Shaping a nanobody against the ClpP protease subunit

A protein surface that mixes charged groups, amides and exposed backbone with small nonpolar patches poses a difficult chemical problem. A binder must fit its contours while compensating each polar group it buries for the water displaced. The site here, formed mainly by helices and loops, was such a surface on the proteolytic subunit of the ATP-dependent Clp protease from Nitratidesulfovibrio vulgaris.

Target sequence: MPVPIVIESTGRAERAYDIYSRLLKDRIVLLGTPIDDQVASLICAQLLFLESENPEKEIHMYINSPGGSVTAGMAIYDTMQYINSPVSTLCMGQAASMGALLLAAGAPGLRFSLPHSRIMIHQPSGGFQGQATDIDIQAREVLRLKQSLNAIMSQHTGKPLEQVALDTERDYFMGPEEAQAYGLIDRVLTSRSEATDTISK

Starting nanobody (VHH): QLQLVESGGGLVQAGGSMRLSCAASGFGIIYNMGWHRQAPGKQRELVAKIQKRYTYYDDSVKGRFTISRDNTKNTVYLQMNSLKVEDTAVYYCAALAVYDGTVYLYWGQGTQVTVSS

Backbone model:
Amino acid sequence: MPVPIVIESTGRAERAYDIYSRLLKDRIVLLGTPIDDQVASLICAQLLFLESENPEKEIHMYINSPGGSVTAGMAIYDTMQYINSPVSTLCMGQAASMGALLLAAGAPGLRFSLPHSRIMIHQPSGGFQGQATDIDIQAREVLRLKQSLNAIMSQHTGKPLEQVALDTERDYFMGPEEAQAYGLIDRVLTSRSEATDTISK
Amino acid sequence: QLQLVESGGGLVQAGGSMRLSCAASGFGIIYNMGWHRQAPGKQRELVAKIQKRYTYYDDSVKGRFTISRDNTKNTVYLQMNSLKVEDTAVYYCAALAVYDGTVYLYWGQGTQVTVSS
């Protein structure tokens, strides 16, 4: 699918941007796909670039993702915590699995959703093969990832770790108001003016 | 030894002030820190958290409580002003941190805050 090109006049010259590059100029990072290593690299590069431009200014991450690779998602998570710029998160459409973790990982008070979004949390999964020892090693690694994800979710939501572990045993779907009560987001937004007022406070 | 040690709790009159401290020792990477509280018969609830310079407060404490962090001492503070009887609870320090490649949520032992009328 072709990417739209936009043209912006900068006084004496015109500049052509693809739509994503133009949004990046406004410090908007779109996570609109499943999460794999290539997506994670691209998102992390954008976060690092925006911090280098202005480490004090907010970065706006918009999320519409079913999740994906846990390790790729953790790369994004770690970069969000590493950089000095606060990262706001906004769910538009869905935030599932690692997408939900990244939604909850936004700067405190700056985690949002649009009204008809779907948010889902669950434990990591995997398939293993090899000799018995190899399978055991791989299973232990998935359990360590599960512990890490539950700890992260517990802290960012304020839910007890035991409650998060129970809730993530199976797919747990929420609408935006339920996600707010769970602590995954801070506010459901119905218009852009609400987001501006919340951020400015 | 990995430790979170709270201090500063006690008895205070309604309308008074109190400052809680939480010193973190033995940790390598700490993602963020915060304060939770648990009143008798109630679930533990998030009160405030701090990540870099960004702070979050539960609506029940906004304008009265201030969280801050001294990175040189790896210590987080909770300044509690205009205390109310409903603020009575055990206050727990929490830190999201890495140990041996795994992320854990660490808790202090808690410090009792009692607000009398």

All structures and effects on binding were computed, so they are plausible estimates and not measurements. Numbering is sequential along each chain and follows no antibody scheme. Each trial mutated the baseline, meaning the best design so far, and was compared with it.

Trial 1 made Y31V in CDR1, where the tyrosine lay against target Y77, D78 and Q81 and hydrogen-bonded to D78. The calculation disfavored the mutation. No reliable pose emerged, but valine may be too short to reach this polar helix.

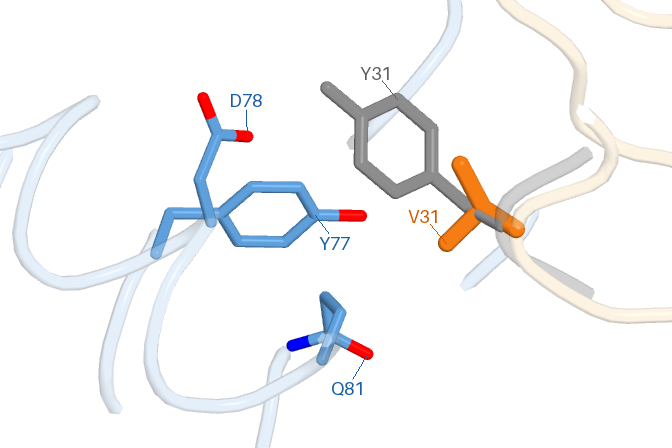
Y31V beside target Y77, D78 and Q81, with the old side chain gray, the new one orange and target residues blue. The close-ups each come from a single predicted structure, whose polar contacts are dashed; the description keeps to bonds found in a majority of the models.

Trial 2 made V103S in CDR3. The valine touched target S148 and I152, and its backbone hydrogen-bonded to S148. Predicted affinity was higher, and V103S entered the baseline. Serine kept those contacts and added a backbone bond to target Q147, while binder T102 gained a bond to target R144. A smaller side chain probably let the loop settle against the helix.

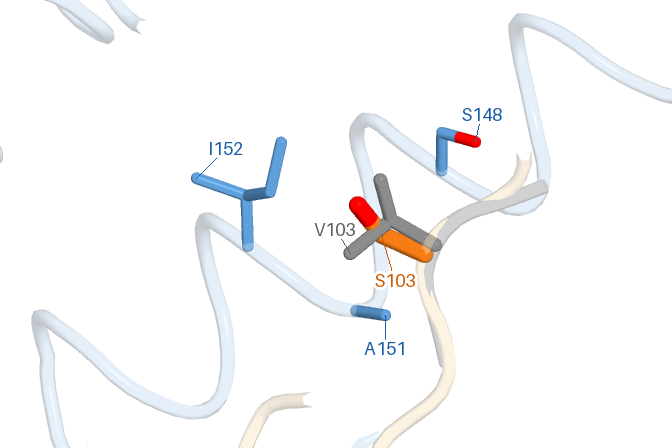
V103S with target S148, A151 and I152.

Trial 3 tested L105H, replacing a CDR3 leucine that rested on target Q155. The variant was predicted to bind worse. Histidine touched target A151, S154 and Q155 and hydrogen-bonded to the latter two, but these bonds may not have repaid the cost of stripping water from the polar groups.

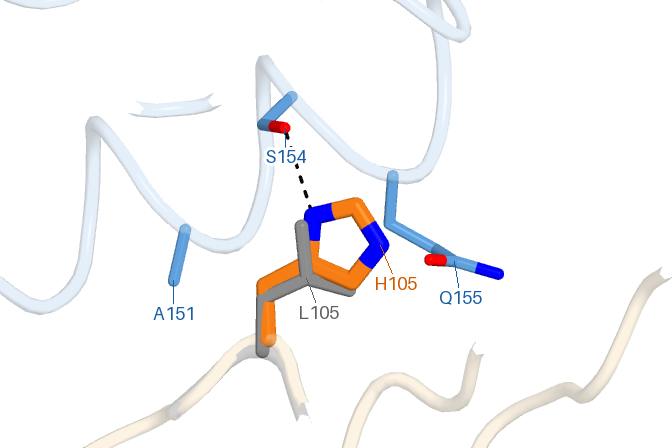
L105H with target A151, S154 and Q155.

Trial 4 introduced Q51Y in CDR2, where glutamine hydrogen-bonded to target Q81 and leaned on P108. Predicted affinity was lower. Tyrosine kept both partners and reached target A107 and the backbone of A105, but hydrogen bonds from binder N32, K52 and R53 were rearranged or lost. The ring perhaps made room for itself at its neighbors' expense.

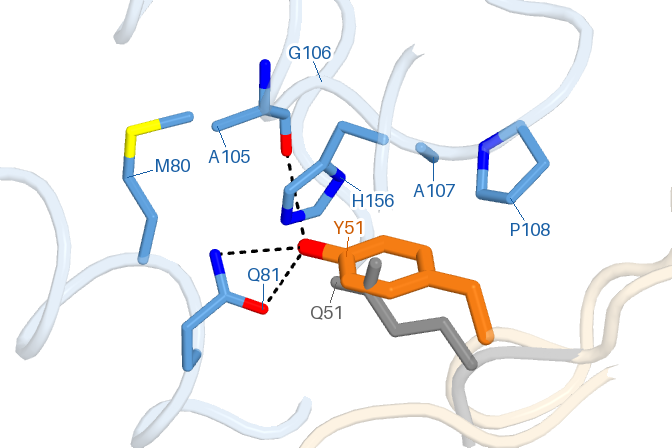
Q51Y among target Q81, A105, A107 and P108.

Trial 5 made T55F at a CDR2 threonine that only grazed target P108. It was predicted to be tolerated without benefit, so threonine stayed. Phenylalanine likewise just brushed that proline, suggesting a position at the margin of the interface.

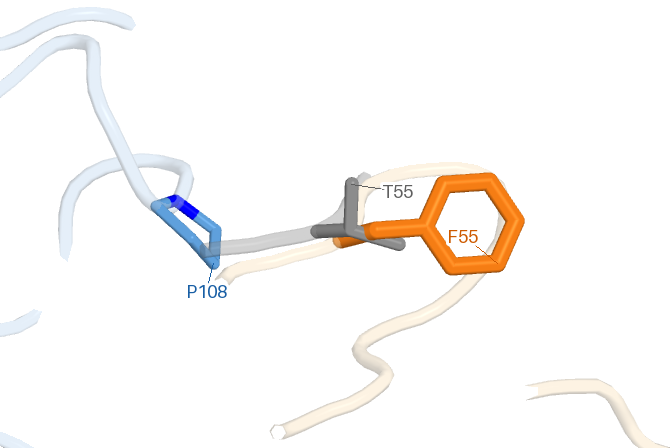
T55F near target P108.

Trial 6 tested Y54R in CDR2, removing a ring that covered target P86 and P108. The change was predicted to be damaging. Arginine left the prolines and bonded to the backbone of target I83, and contacts shifted elsewhere too. A charged tip seemed a poor match for this nonpolar patch.

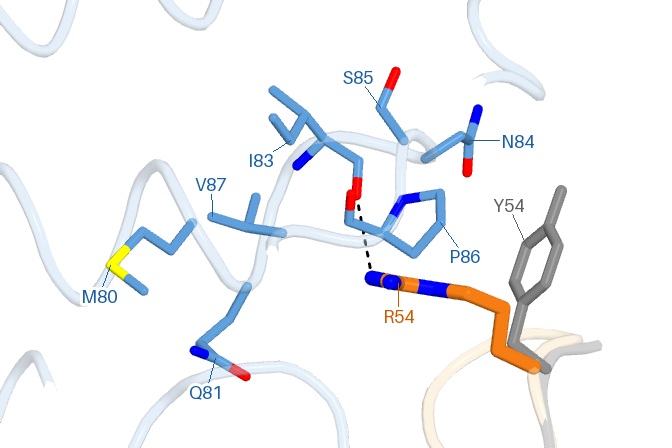
Y54R near target I83, N84 and P86, with the old binder laid onto the new pose.

Trial 7 combined Q51Y with G101D in CDR3. The glutamine contacted target Q81 and P108, and the glycine backbone bonded to target R144. The pair was predicted to bind far worse, and no dependable pose was available to explain why. Q51Y alone had cost less, so aspartate may have disturbed a loop shape that glycine allowed, though it was not tested separately.

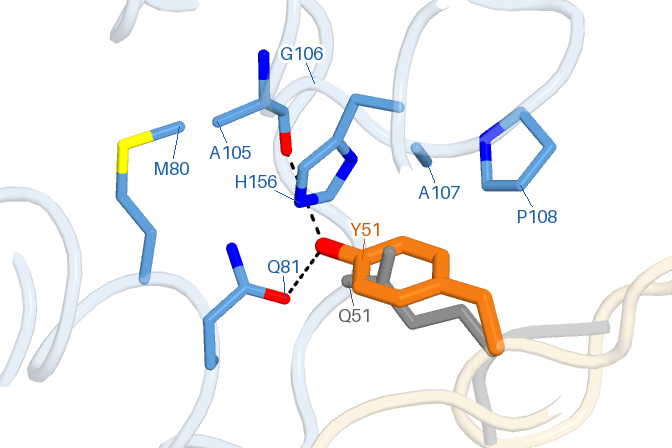
Q51Y with target M80, Q81, P108 and H156.

Trial 8 paired Y31R with T102Y in CDR3. The tyrosine at 31 contacted target Y77, D78 and Q81, while the threonine bonded to target R144. The calculation favored the pair, and both joined the baseline. R31 lay against target Q81. Y102 spread over target E141, R144, L145 and S148, hydrogen-bonding to E141 and R144. A broad ring with a polar tip plausibly suits that mixed surface, but neither mutation could be credited alone.

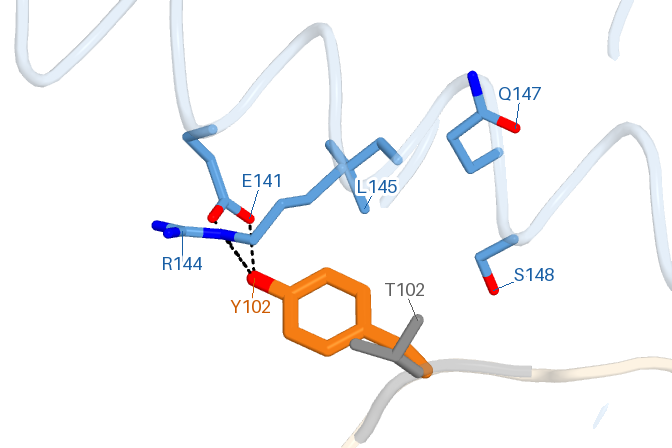
T102Y with target E141, R144, L145 and S148.

Trial 9 made Q51E, placing a charge where the amide had bonded to target Q81 and touched P108. This variant was predicted to bind worse. Glutamate stayed on the proline but bonded to target H156 in place of Q81, and binder N32 lost its bond to target Q155. The two side chains are similar in size, so the buried charge or the missing hydrogen-bond donor was the likely cause.

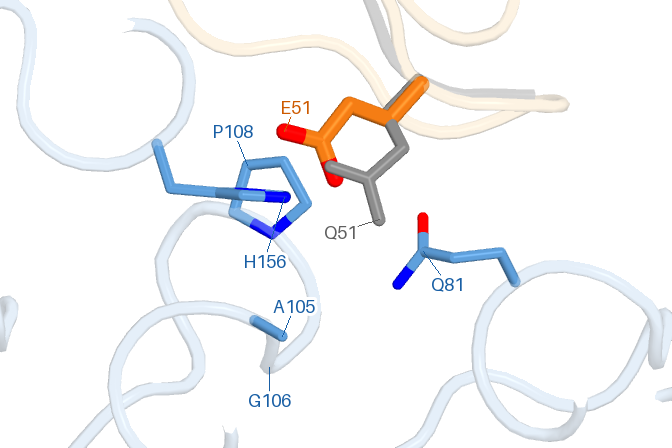
Q51E with target Q81, P108 and H156.

Trial 10 joined Q51K to Y102V, altering the glutamine beside target Q81 and P108 and the ring on target E141, R144, L145 and S148. The calculation disfavored the combination. Lysine bonded to target Q81 but left P108, while valine touched target R144, Q147 and S148 without tyrosine's hydrogen bonds. Either loss could have mattered.

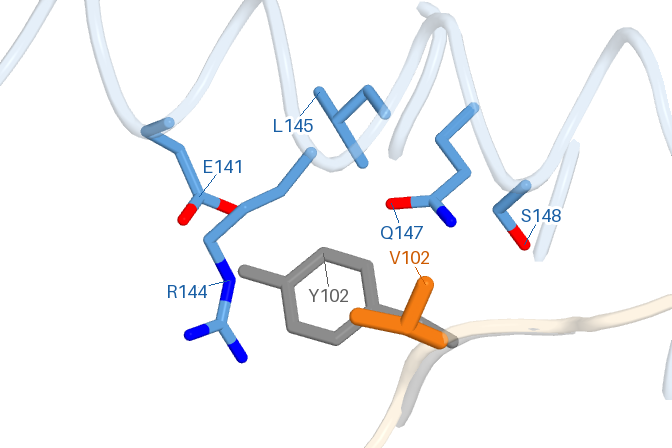
Y102V with target E141, R144, Q147 and S148.

Trial 11 tested Y54M. In this baseline the tyrosine covered target P86 and P108 and bonded to the backbone of N84. The mutation was predicted to be advantageous and was carried forward. Methionine kept both proline contacts without the hydrogen bond. The contacts alone did not explain the gain, though a flexible nonpolar chain may fit the prolines more comfortably.

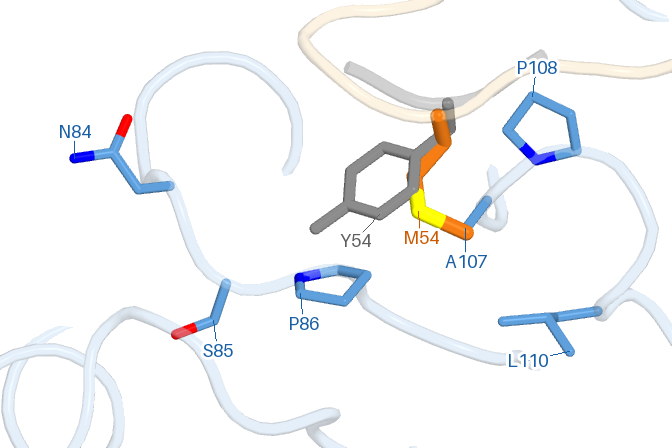
Y54M with target N84, P86 and P108.

Trial 12 made Y102G, removing a side chain that bonded to target E141 and lay across R144, L145 and S148. Predicted affinity was lower. Glycine scarcely reached target S148, and binder N32 and L105 each lost an interaction with target Q155. Lost surface contact and a looser loop probably both contributed.

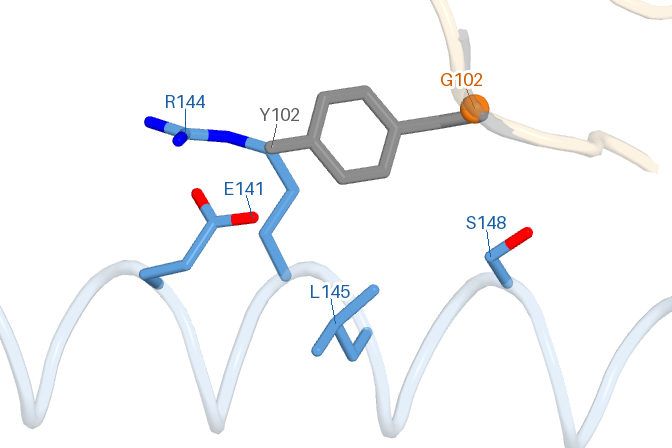
Y102G with target E141, R144, L145 and S148.

Trial 13 introduced K49A in CDR2. The lysine touched target P108 and bonded to the backbone of H156, while sitting near the like charge of target R111. The calculation strongly disfavored the mutation. Alanine made only glancing contact with target Q155, and binder Q51 came off P108. Lysine's packing and hydrogen bond apparently outweighed any repulsion.

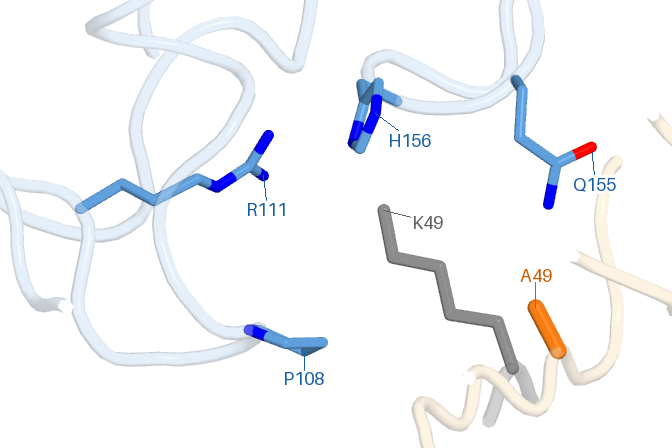
K49A with target P108, R111, Q155 and H156.

Trial 14 combined N32T in CDR1 with S103N. The asparagine at 32 hydrogen-bonded to target Q155, and the serine touched target I152 and bonded through its backbone to S148. Predicted affinity was much lower. T32 still touched target Q155 but lost the bond, while N103 added a side-chain bond to target S148. The missing bond at 32, crowding at 103, or both may have been responsible.

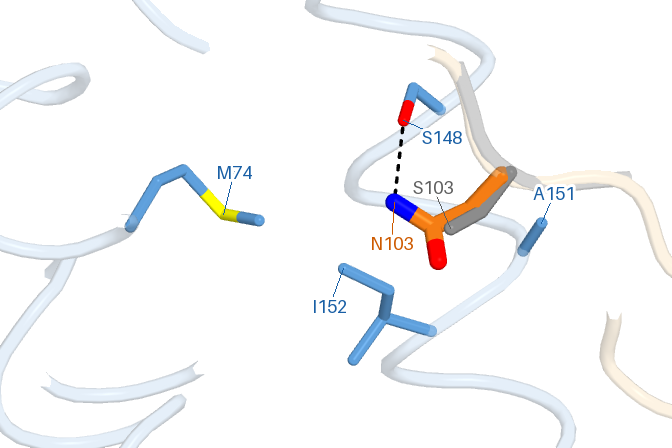
S103N with target M74, S148, A151 and I152.

Trial 15 made S103L alone, at the same serine beside target S148 and I152. It was predicted to be severely damaging. The complex could not be modelled with confidence, but the result suggested too little room for leucine against the helix.

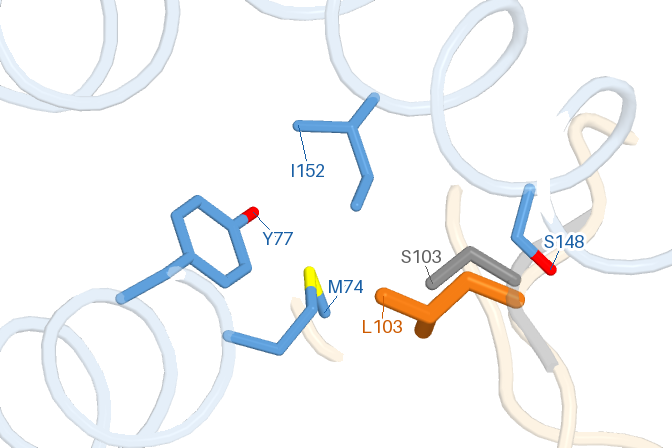
S103L with target M74, Y77, S148 and I152.

Trial 16 paired Y102V with S103V, changing the ring on target E141, R144, L145 and S148 and the serine beside S148 and I152. Predicted affinity was about the same, and the baseline was retained. V102 touched target R144 and Q147, and the V103 backbone bonded to Q147 and S148. Meanwhile, binder R31 exchanged the baseline's salt bridge with target D78 for bonds to target N84 and the backbone of Q81 and Y82. This rearrangement may have offset the loss of the ring.

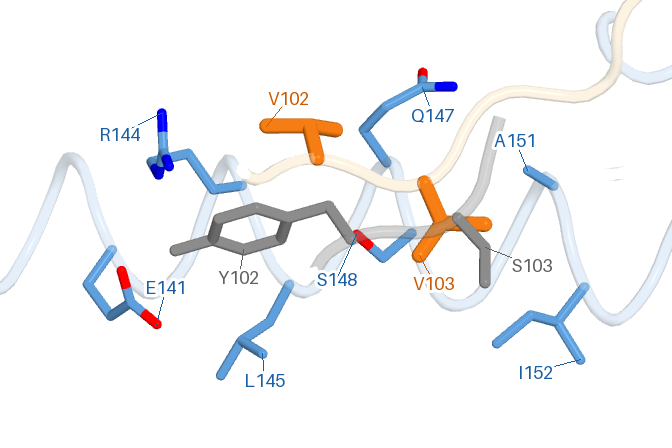
Y102V and S103V with target R144, Q147, S148 and I152.

Trial 17 made M54R, replacing the methionine on target P86 and P108. The variant was predicted to bind worse. Arginine contacted target A107, P108 and L110 and bonded to the P108 backbone, but it left P86. As in trial 6, uncovering that proline for a polar bond appeared to be a poor exchange.

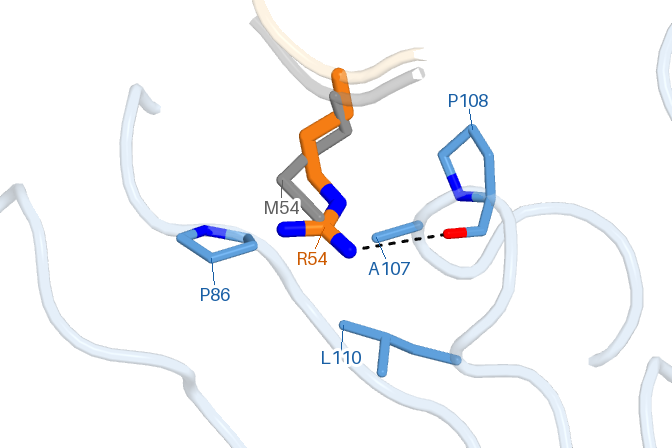
M54R with target P86, A107, P108 and L110.

The best design overall was the baseline from trial 11, carrying Y31R, Y54M, T102Y and V103S. It was predicted to bind far better than the starting nanobody, and its interface was modelled with confidence.

Final sequence: QLQLVESGGGLVQAGGSMRLSCAASGFGIIRNMGWHRQAPGKQRELVAKIQKRMTYYDDSVKGRFTISRDNTKNTVYLQMNSLKVEDTAVYYCAALAVYDGYSYLYWGQGTQVTVSS

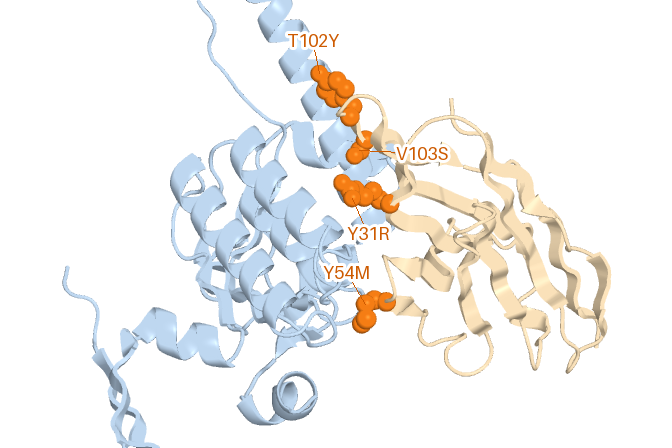
The whole final complex, with the target pale blue, the binder pale orange and the side chains that differ from the start as orange spheres.

For this target, the predictions favored a CDR2 with lysine at 49 reaching the target H156 backbone, neutral glutamine at 51 pairing with target Q81, and nonpolar methionine at 54 covering target P86 and P108. In CDR1, the preferred design used a long side chain, R31, for a salt bridge to target D78 and an amide, N32, to bond to target Q155, although neither choice was tested in isolation. In CDR3, it placed tyrosine at 102 along the target helix from E141 to S148, a small serine at 103, and leucines at 96 and 105 against target Q155. Valines at 102 and 103 were tolerated as a pair.

The predictions argued against valine at 31, alanine at 49, bulk or charge at 51, arginine at 54, glycine at 102, side chains larger than valine at 103, and histidine at 105. A new hydrogen bond was often not enough, and the calculation tended to favor side chains whose size and polarity matched the patch beneath them.